Researcher: Which surface of the target does this binder cover? The target is a putative bacterial 3-methyladenine DNA glycosylase, and the binder is a 63-residue helical miniprotein.

Target sequence: MTSTRNQAPALVPDPARALGASFYERPVVDVARDLLGCLLVSQHDGITTAGLIVETEAYAGPDDPASHAAFRRNGTVTAMWGPPGRAYVYLAYGVYPCFNVVTGPEGEAAAVLIRAIAPVAGIEHMAARRGGADGPRLASGPGRLAVALGITLADNGRALDGPPLWIQPGAPPDCIAAGPRIGVRRGDQRPWRFGIAGHPLLSRPFPP

Starting binder: DNKEMIKRLKKLIKTMKKNGIATKALIKKLEKLLKLAENTKDKREAEEYIKKLILIIIDHPDD

Modelled complex:
């Protein structure tokens, strides 16, 4: 549907538009799809950076062998077991941050990994954090976007309902691609990686 | 702390080398920076080498 205006003019960070807990308290696959086109906003120390979410992955709690919740219920993973609408941040390989959003009812330990964003605001600050990276190197990848947005372990467990870290509505995609998750066991073919179809800033293309 | 991060980076670089997904040139660059980070006594200088290592790693495409 397009009424008088079919695009989001100025995807402007606005904490009053933060998605509420009821958005996140839904099945992880539905949240992973519905986050595509939303604006992820970081506002640390008065520095605003933001990007449109273009790629996500769903992880379905302790019965999902690819999920951290299958193996742990301590440390940073404790956030997955808590209320929906909170950040779950961990260090991939122990070295770089990856940002996830907790979904479903408390105790389900389901979460969505944010894999790529299309930068919208604060691009020069993102580039500085990324050592001068540009184009797809800036924020097309889970480690890339987390560093670009200044997300750290200090954000683990944080409610995503306003500053300094939240997600708000944006520009819903016309078409969503789905496929197997990246970096999970080779035999796991569940189509729980989602992306805006054909988007040039996907971290990895979807096969035809 | 720096010692723990260097240990984690060493393990990660070893895995990248074993799996053959990174070029020999990239592995050599990472190993040189890792050695610099290990051998410097200045904690801030070590942190800068560690930061550069992390930036190069997340810049590298992977499966």
């Amino acid at each position: 549907m397009t009424s008088t205006r079919n695009q989001a003019p100025a995807l402007v960070p606005d904490p009053a538009r933060a998605l509420g807990a009821s958005f996140y308290e839904r099945p992880v696959v539905d949240v992973a799809r519905d986050l595509l086109g939303c604006l992820l906003v970081s506002q640390h120390d008065g520095i605003t950076t933001a990007g449109l979410i273009v790629e996500t992955e769903a992880y379905a709690g302790p019965d999902d062998p690819a999920s951290h919740a299958a193996f742990r219920r301590n440390g940073t993973v404790t956030a997955m077991w808590g209320p929906p609408g909170r950040a779950y941040v961990y260090l991939a390989y122990g070295v770089y941050p990856c940002f996830n959003v907790v979904t479903g009812p408390e105790g389900e330990a389901a979460a969505v990994l944010i894999r790529a964003i299309a930068p919208v605001a604060g691009i020069e600050h993102m580039a500085a954090r990324r050592g001068g990276a540009d184009g797809p190197r800036l924020a097309s990848g889970p480690g890339r976007l987390a560093v670009a947005l200044g997300i750290t372990l200090a954000d683990n467990g944080r409610a995503l309902d306003g500053p300094p870290l939240w997600i708000q509505p944006g520009a819903p995609p016309d078409c969503i691609a789905a496929g197997p998750r990246i970096g999970v066991r080779r035999g796991d073919q569940r189509p729980w990686r989602f992306g805006i179809a054909g988007h040039p800033l996907l971290s990895r293309p979807f096969p035809p | 702390d720096n010692k723990e991060m260097i240990k984690r980076l060493k393990k990660l670089i070893k895995t990248m080398k074993k799996n053959g997904i990174a070029t020999k040139a990239l592995i050599k660059k990472l190993e040189k920076l890792l050695k610099l980070a290990e051998n410097t006594k200045d904690k801030r200088e070590a942190e800068e080498y560690i930061k550069k290592l992390i930036l190069i790693i997340i810049d590298h495409p992977d499966d």

Modeller: It covers a strand-and-loop stretch from Tyr93 to Tyr96 and a neighbouring, positively charged patch around Arg130, Arg137 and Arg144. Every structure and binding outcome here is predicted; none is measured. Each mutant is built on and compared with the reference, the best design so far, and all changes are in the binder.

Researcher: Take p.Arg8Asn with p.Asp62Glu. In helix 1, Arg8 rests on target Gly94 and hydrogen-bonds to its backbone; in helix 3, Asp62 has no lasting contact. Should this mutant keep, gain or lose binding?

Modeller: It is predicted to gain binding and becomes the reference. Asn8 preserves the Gly94 contacts, Glu62 hydrogen-bonds to target Tyr96, and binder Ile54 meets target Val95. Glutamate's longer reach may help, but neither change can take the credit alone.

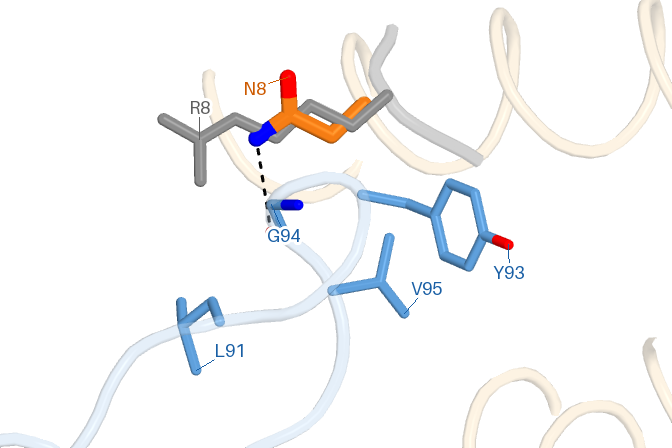
The p.Arg8Asn site, with the old side chain gray, the new one orange, and target Leu91, Tyr93, Gly94 and Val95 blue. Dashes in these pictures mark polar contacts in a single prediction; the text counts only contacts that most of the models share.

Researcher: Binder Leu12 lies against target Tyr93, while Asp59, in helix 3, forms salt bridges with target Arg130 and Arg137 and a backbone hydrogen bond to Arg144. Does p.Leu12Gln with p.Asp59Asn strengthen the hold?

Modeller: No, predicted binding gets far weaker, and the binder cannot be placed reliably. Losing a negative charge beside the arginines, a hydrophobic contact with the tyrosine, or both could be responsible.

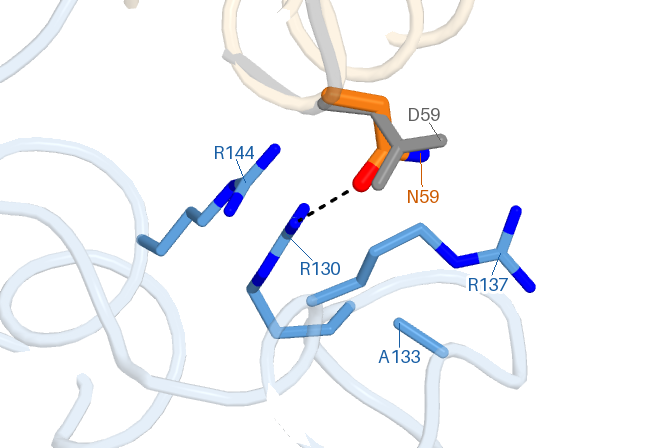
The p.Asp59Asn site with target Arg130, Arg137 and Arg144.

Researcher: Explain what p.Asp59Tyr does by itself, replacing that same salt-bridging aspartate.

Modeller: It severely impairs modelled binding, leaving no dependable bound arrangement. Tyrosine is neutral and bulky, so it probably fails to balance the arginines' charge and may crowd them.

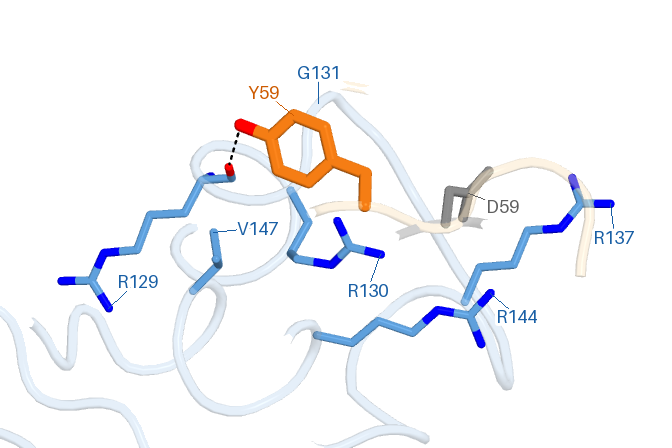
The p.Asp59Tyr site with target Arg130, Arg137, Arg144 and Val147.

Researcher: Judge p.Ile6Val with p.Ala25Gly, in helices 1 and 2, where neither residue steadily touches the target. Does binding drop?

Modeller: No, it is expected to hold about steady, and the reference stands. Both positions remain off the interface. The binder's Ile54 contact with target Val95 and its Glu62 bond to target Tyr96 disappear, suggesting neither is essential.

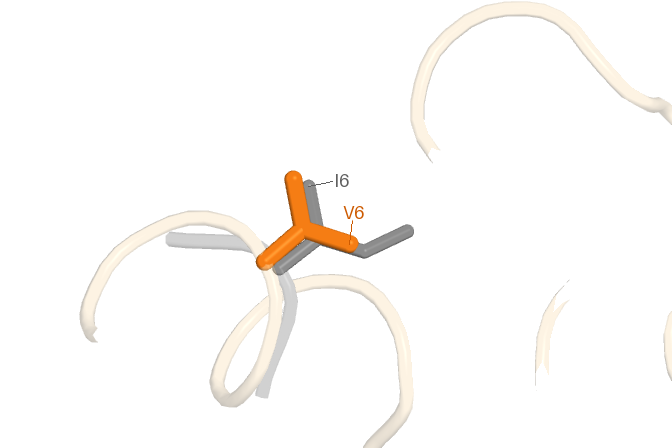
The p.Ile6Val site, with no target residue near enough to draw.

Researcher: Binder Asn8 hydrogen-bonds to target Gly94, and Leu12 leans on target Tyr93. Is p.Asn8Met with p.Leu12Pro good, bad or neutral news?

Modeller: Bad news: predicted binding suffers greatly. Both new residues still touch those partners, but the hydrogen bond goes. Binder Ile54 and Ile58 lose contacts, although Asp59 and Glu62 gain some. Proline may distort helix 1, and methionine lacks asparagine's hydrogen-bonding amide; their effects cannot be separated here.

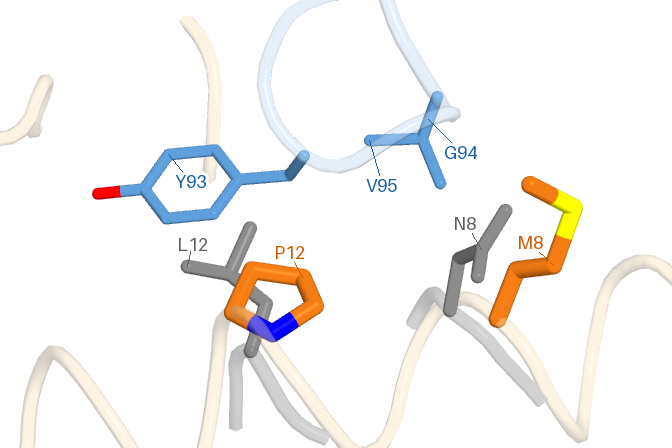
The p.Asn8Met and p.Leu12Pro sites with target Tyr93, Gly94 and Val95.

Researcher: Lys52, in helix 3, has no regular target partner. Is p.Lys52Ile expected to keep, gain or lose binding?

Modeller: It is expected to keep it, and is not carried forward. Ile52 finds no partner either. Binder Leu12 picks up target Val95, and Glu62 trades target Tyr96 for a salt bridge with Arg115, to no clear benefit.

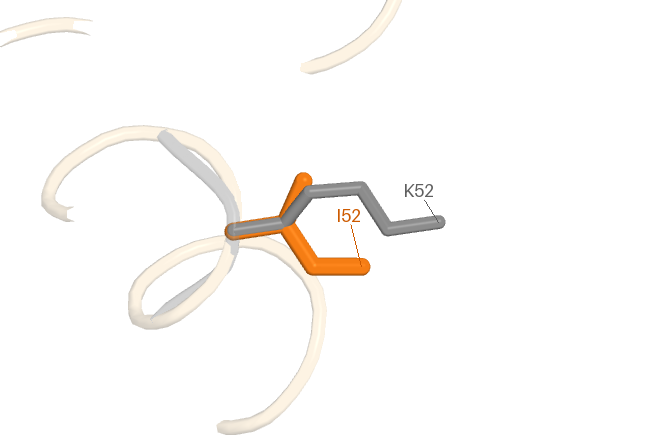
The p.Lys52Ile site, with no target residue close by.

Researcher: Binder Asp59 pairs with the target's arginines, and Glu62 bonds to its Tyr96. Does p.Asp59Tyr with p.Glu62Ile tighten the grip?

Modeller: No, computed binding is far weaker, with no trustworthy placement. The tyrosine is already damaging alone, and isoleucine, which removes another negative charge, does not rescue it.

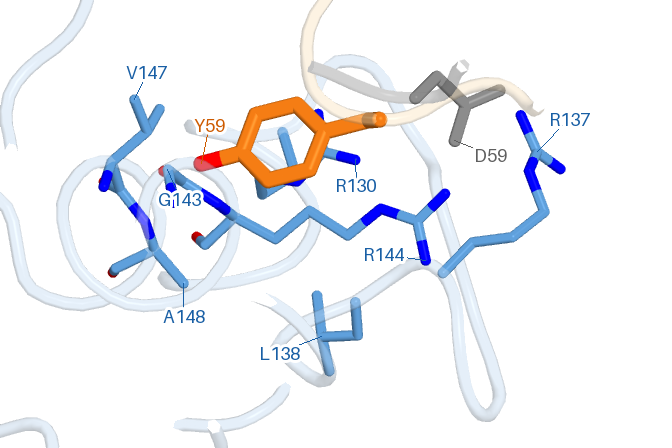
The p.Asp59Tyr site, overlaid on the reference's pose, with target Arg130, Arg137 and Arg144.

Researcher: Explain the effect of p.Asp59Glu with p.His60Tyr. Asp59 bridges target Arg130 and Arg137, while its neighbour His60 only grazes target Arg144.

Modeller: The pair impairs predicted binding. Glu59 bridges Arg130 and Arg144, giving up Arg137, and Tyr60 still only grazes Arg144. Binder Glu62 loses its bond to target Tyr96, and binder Asp63 its salt bridge with target Arg204. With charge preserved, side-chain length at 59 may matter too, though Tyr60 could share the blame.

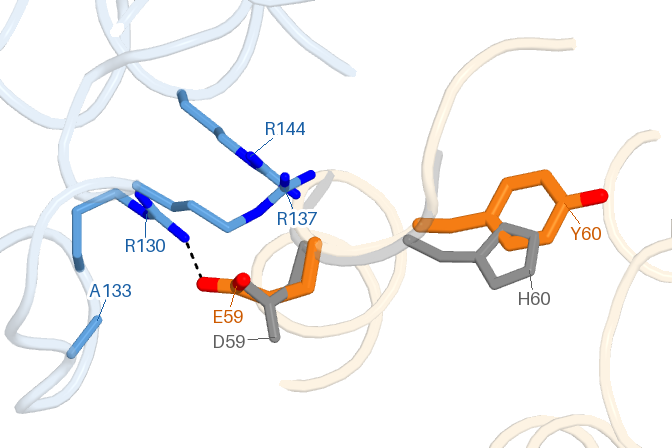
The p.Asp59Glu and p.His60Tyr sites with target Arg130, Arg137 and Arg144.

Researcher: Pro61, near the end of helix 3, just brushes target Arg144. What is the news for p.Pro61Leu?

Modeller: Good news: predicted binding rises, and this becomes the reference. Leu61 settles against target Tyr93, binder Asp59 adds a salt bridge with Arg144, and Glu62 nestles against target Gly141 and Pro142. Binder Ile58 gives up target Arg130, Val147 and its backbone bond to Arg144. Leucine plausibly offers the aromatic ring a hydrophobic partner, while removing proline may let the helix end reposition.

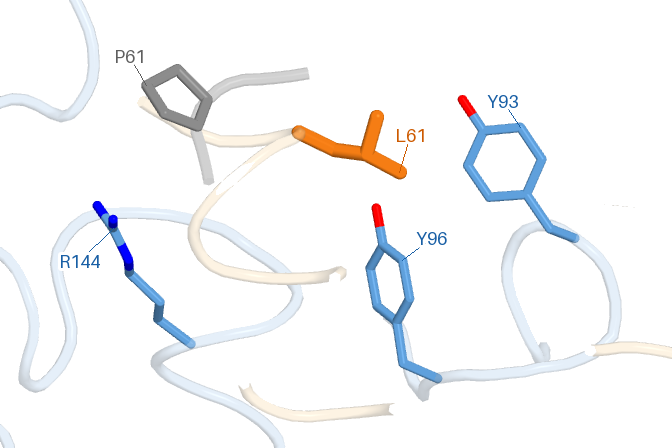
The p.Pro61Leu site with target Tyr93, Tyr96 and Arg144.

Researcher: Judge p.Leu26Met with p.Ile56Leu, in helices 2 and 3, both without sustained target contact. Does binding drop?

Modeller: No, it stays about level in the prediction, so the reference remains. Neither new residue engages the target, and similar hydrophobic side chains probably preserve the fold.

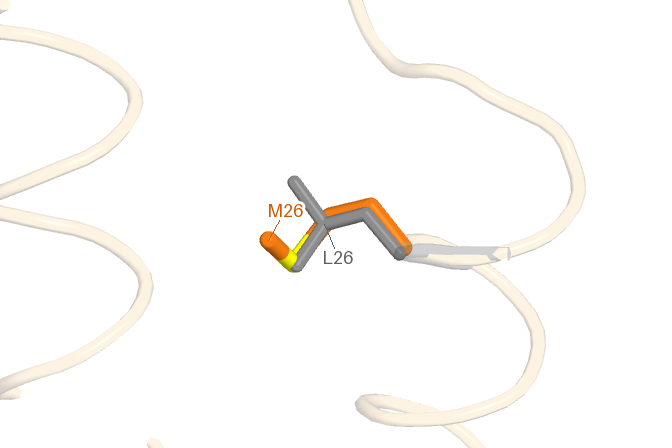
The p.Leu26Met site, with no target residue in range.

Researcher: Binder Asp59 now bridges target Arg130, Arg137 and Arg144. Glu62 lies along target Gly141 to Gly143, hydrogen-bonding to the backbone of Gly143 and Arg144. Should p.Asp59Leu with p.Glu62Tyr keep, gain or lose binding?

Modeller: It is predicted to lose a great deal, and no convincing complex emerges. Removing both carboxylates probably undoes the charge pairing and the backbone bonds, though each change's share is unknown.

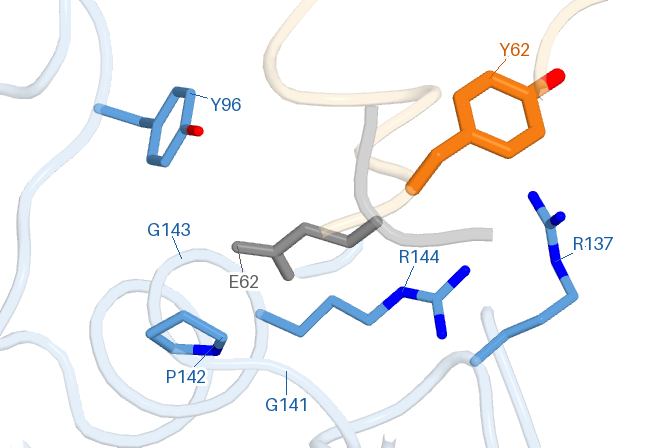
The p.Glu62Tyr site with target Gly141, Pro142, Gly143 and Arg144.

Researcher: Ile58, in helix 3, sits against target Tyr96, Gly143 and Arg144. Does p.Ile58Tyr strengthen the hold?

Modeller: No, modelled binding weakens sharply, and the binder's position becomes uncertain. A space that suits isoleucine may be too tight for a large ring with a polar tip.

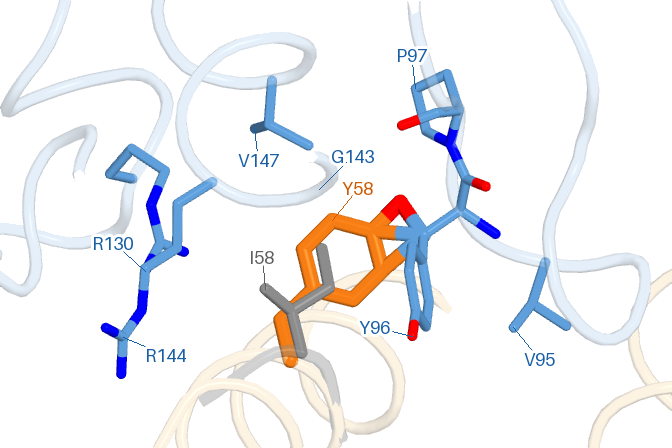
The p.Ile58Tyr site with target Tyr96, Gly143, Arg144 and Val147.

Researcher: Explain what p.Thr15Tyr does, given that Thr15, in helix 1, makes no consistent target contact.

Modeller: It leaves predicted binding essentially unchanged and is not adopted. Even the larger tyrosine finds no steady partner, which probably explains the tolerance.

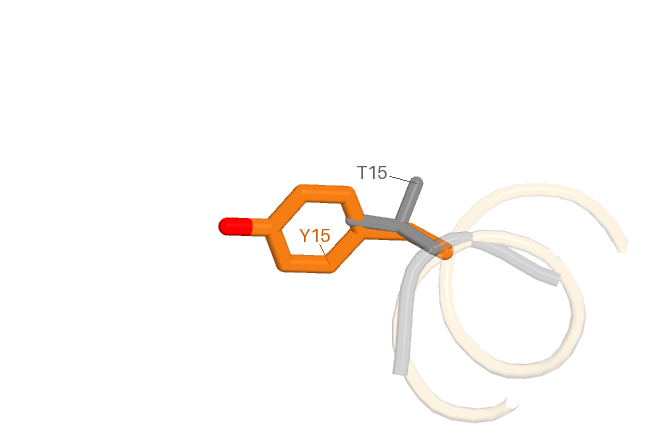
The p.Thr15Tyr site, with no target residue nearby.

Researcher: Judge p.Lys18Arg, also in helix 1 and off the interface. Does binding drop?

Modeller: No, computed binding holds roughly steady, and the reference stays. Arg18 keeps the positive charge without engaging the target. Binder Asp59 regains its backbone bond to target Arg144, with no evident advantage.

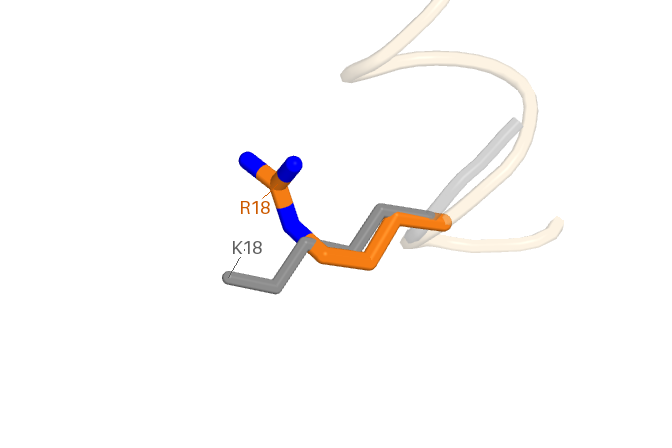
The p.Lys18Arg site, with no target residue close enough to show.

Researcher: Lys24, in helix 2, has no stable target contact. Is p.Lys24Pro good, bad or neutral news?

Modeller: Neutral news in the prediction, so it is not kept. Pro24 also stays off the target. It sits at the start of its helix, where proline is usually easier to accommodate.

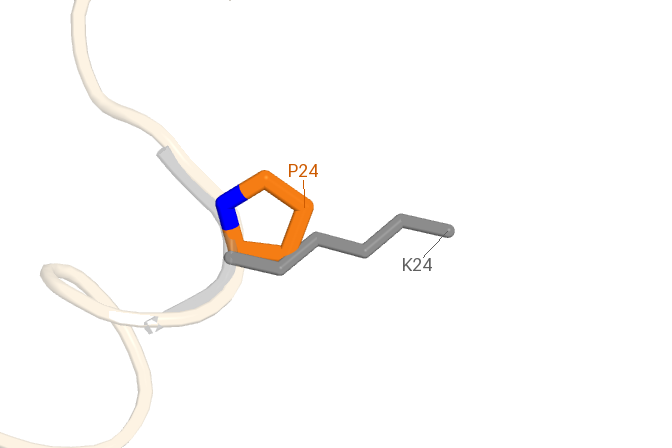
The p.Lys24Pro site, without neighbouring target residues.

Researcher: Leu9, in helix 1, rests on target Val95; Leu33, in helix 2, has no lasting contact. Should p.Leu9Ile with p.Leu33Ile keep, gain or lose binding?

Modeller: It is expected to keep it, leaving the reference in place. Ile9 still meets Val95, and binder Ile57 now touches target Tyr96. Either branched hydrophobic side chain seems adequate at position 9.

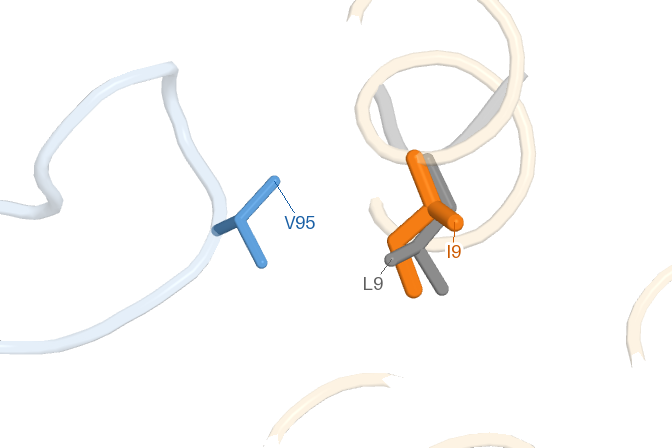
The p.Leu9Ile site with target Val95.

Researcher: Thr23 lies in a binder loop with no steady target partner. Does p.Thr23Ser strengthen the hold?

Modeller: No, predicted binding stays roughly where it is, and the change is not retained. Ser23 likewise stays off the interface. Binder Asp63 loses a salt bridge with target Arg137, apparently at little cost.

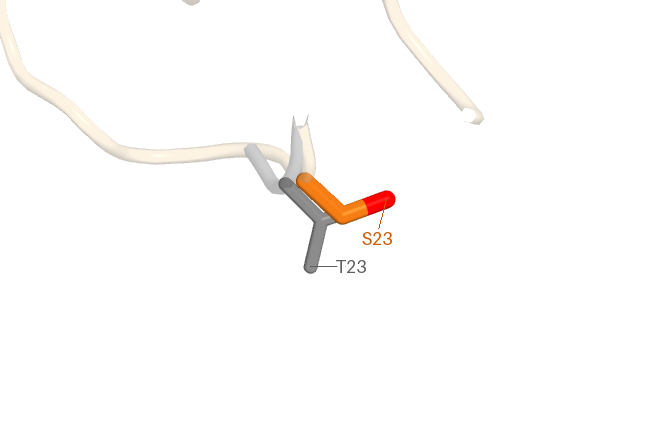
The p.Thr23Ser site, with no target residue within reach.

Researcher: Which design is best overall?

Modeller: The one carrying p.Arg8Asn, p.Pro61Leu and p.Asp62Glu. It is predicted to bind far better than the starting binder, with a confidently modelled interface.

Final binder: DNKEMIKNLKKLIKTMKKNGIATKALIKKLEKLLKLAENTKDKREAEEYIKKLILIIIDHLED

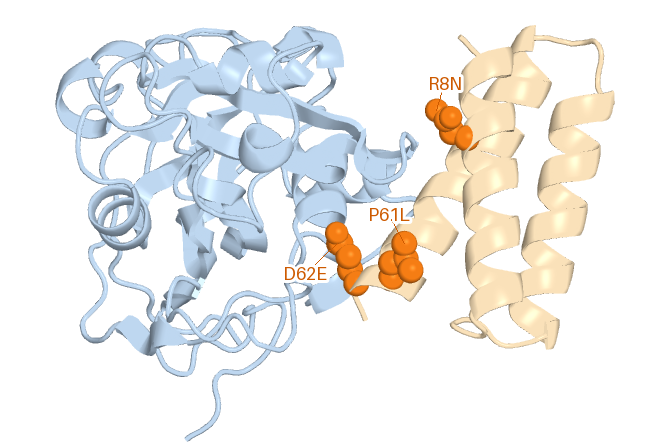
The whole final complex, with the target pale blue, the binder pale orange and the side chains that differ from the start as orange spheres.

Researcher: What does this target want from a binder?

Modeller: The predictions favor acidic side chains facing its arginines, above all aspartate at binder position 59, amid target Arg130, Arg137 and Arg144. Every mutant replacing it fares worse, although only tyrosine appears as a lone change. Binder Glu62 bonds to the backbone of target Gly143 and Arg144, and Asp63 adds further charge pairing.

They also favor aliphatic side chains along target Tyr93 to Tyr96: binder Ile58 against Tyr96, Leu12 and Leu61 against Tyr93, and Met5 and leucine or isoleucine at 9 against Val95. Binder Asn8 hydrogen-bonds to target Gly94, and Leu55 rests on target Arg130.

They argue against losing the charge at 59 or placing a bulky ring at 58 and, less certainly, against lengthening the acid at 59 or putting proline in the middle of helix 1. Changes away from the interface make little predicted difference.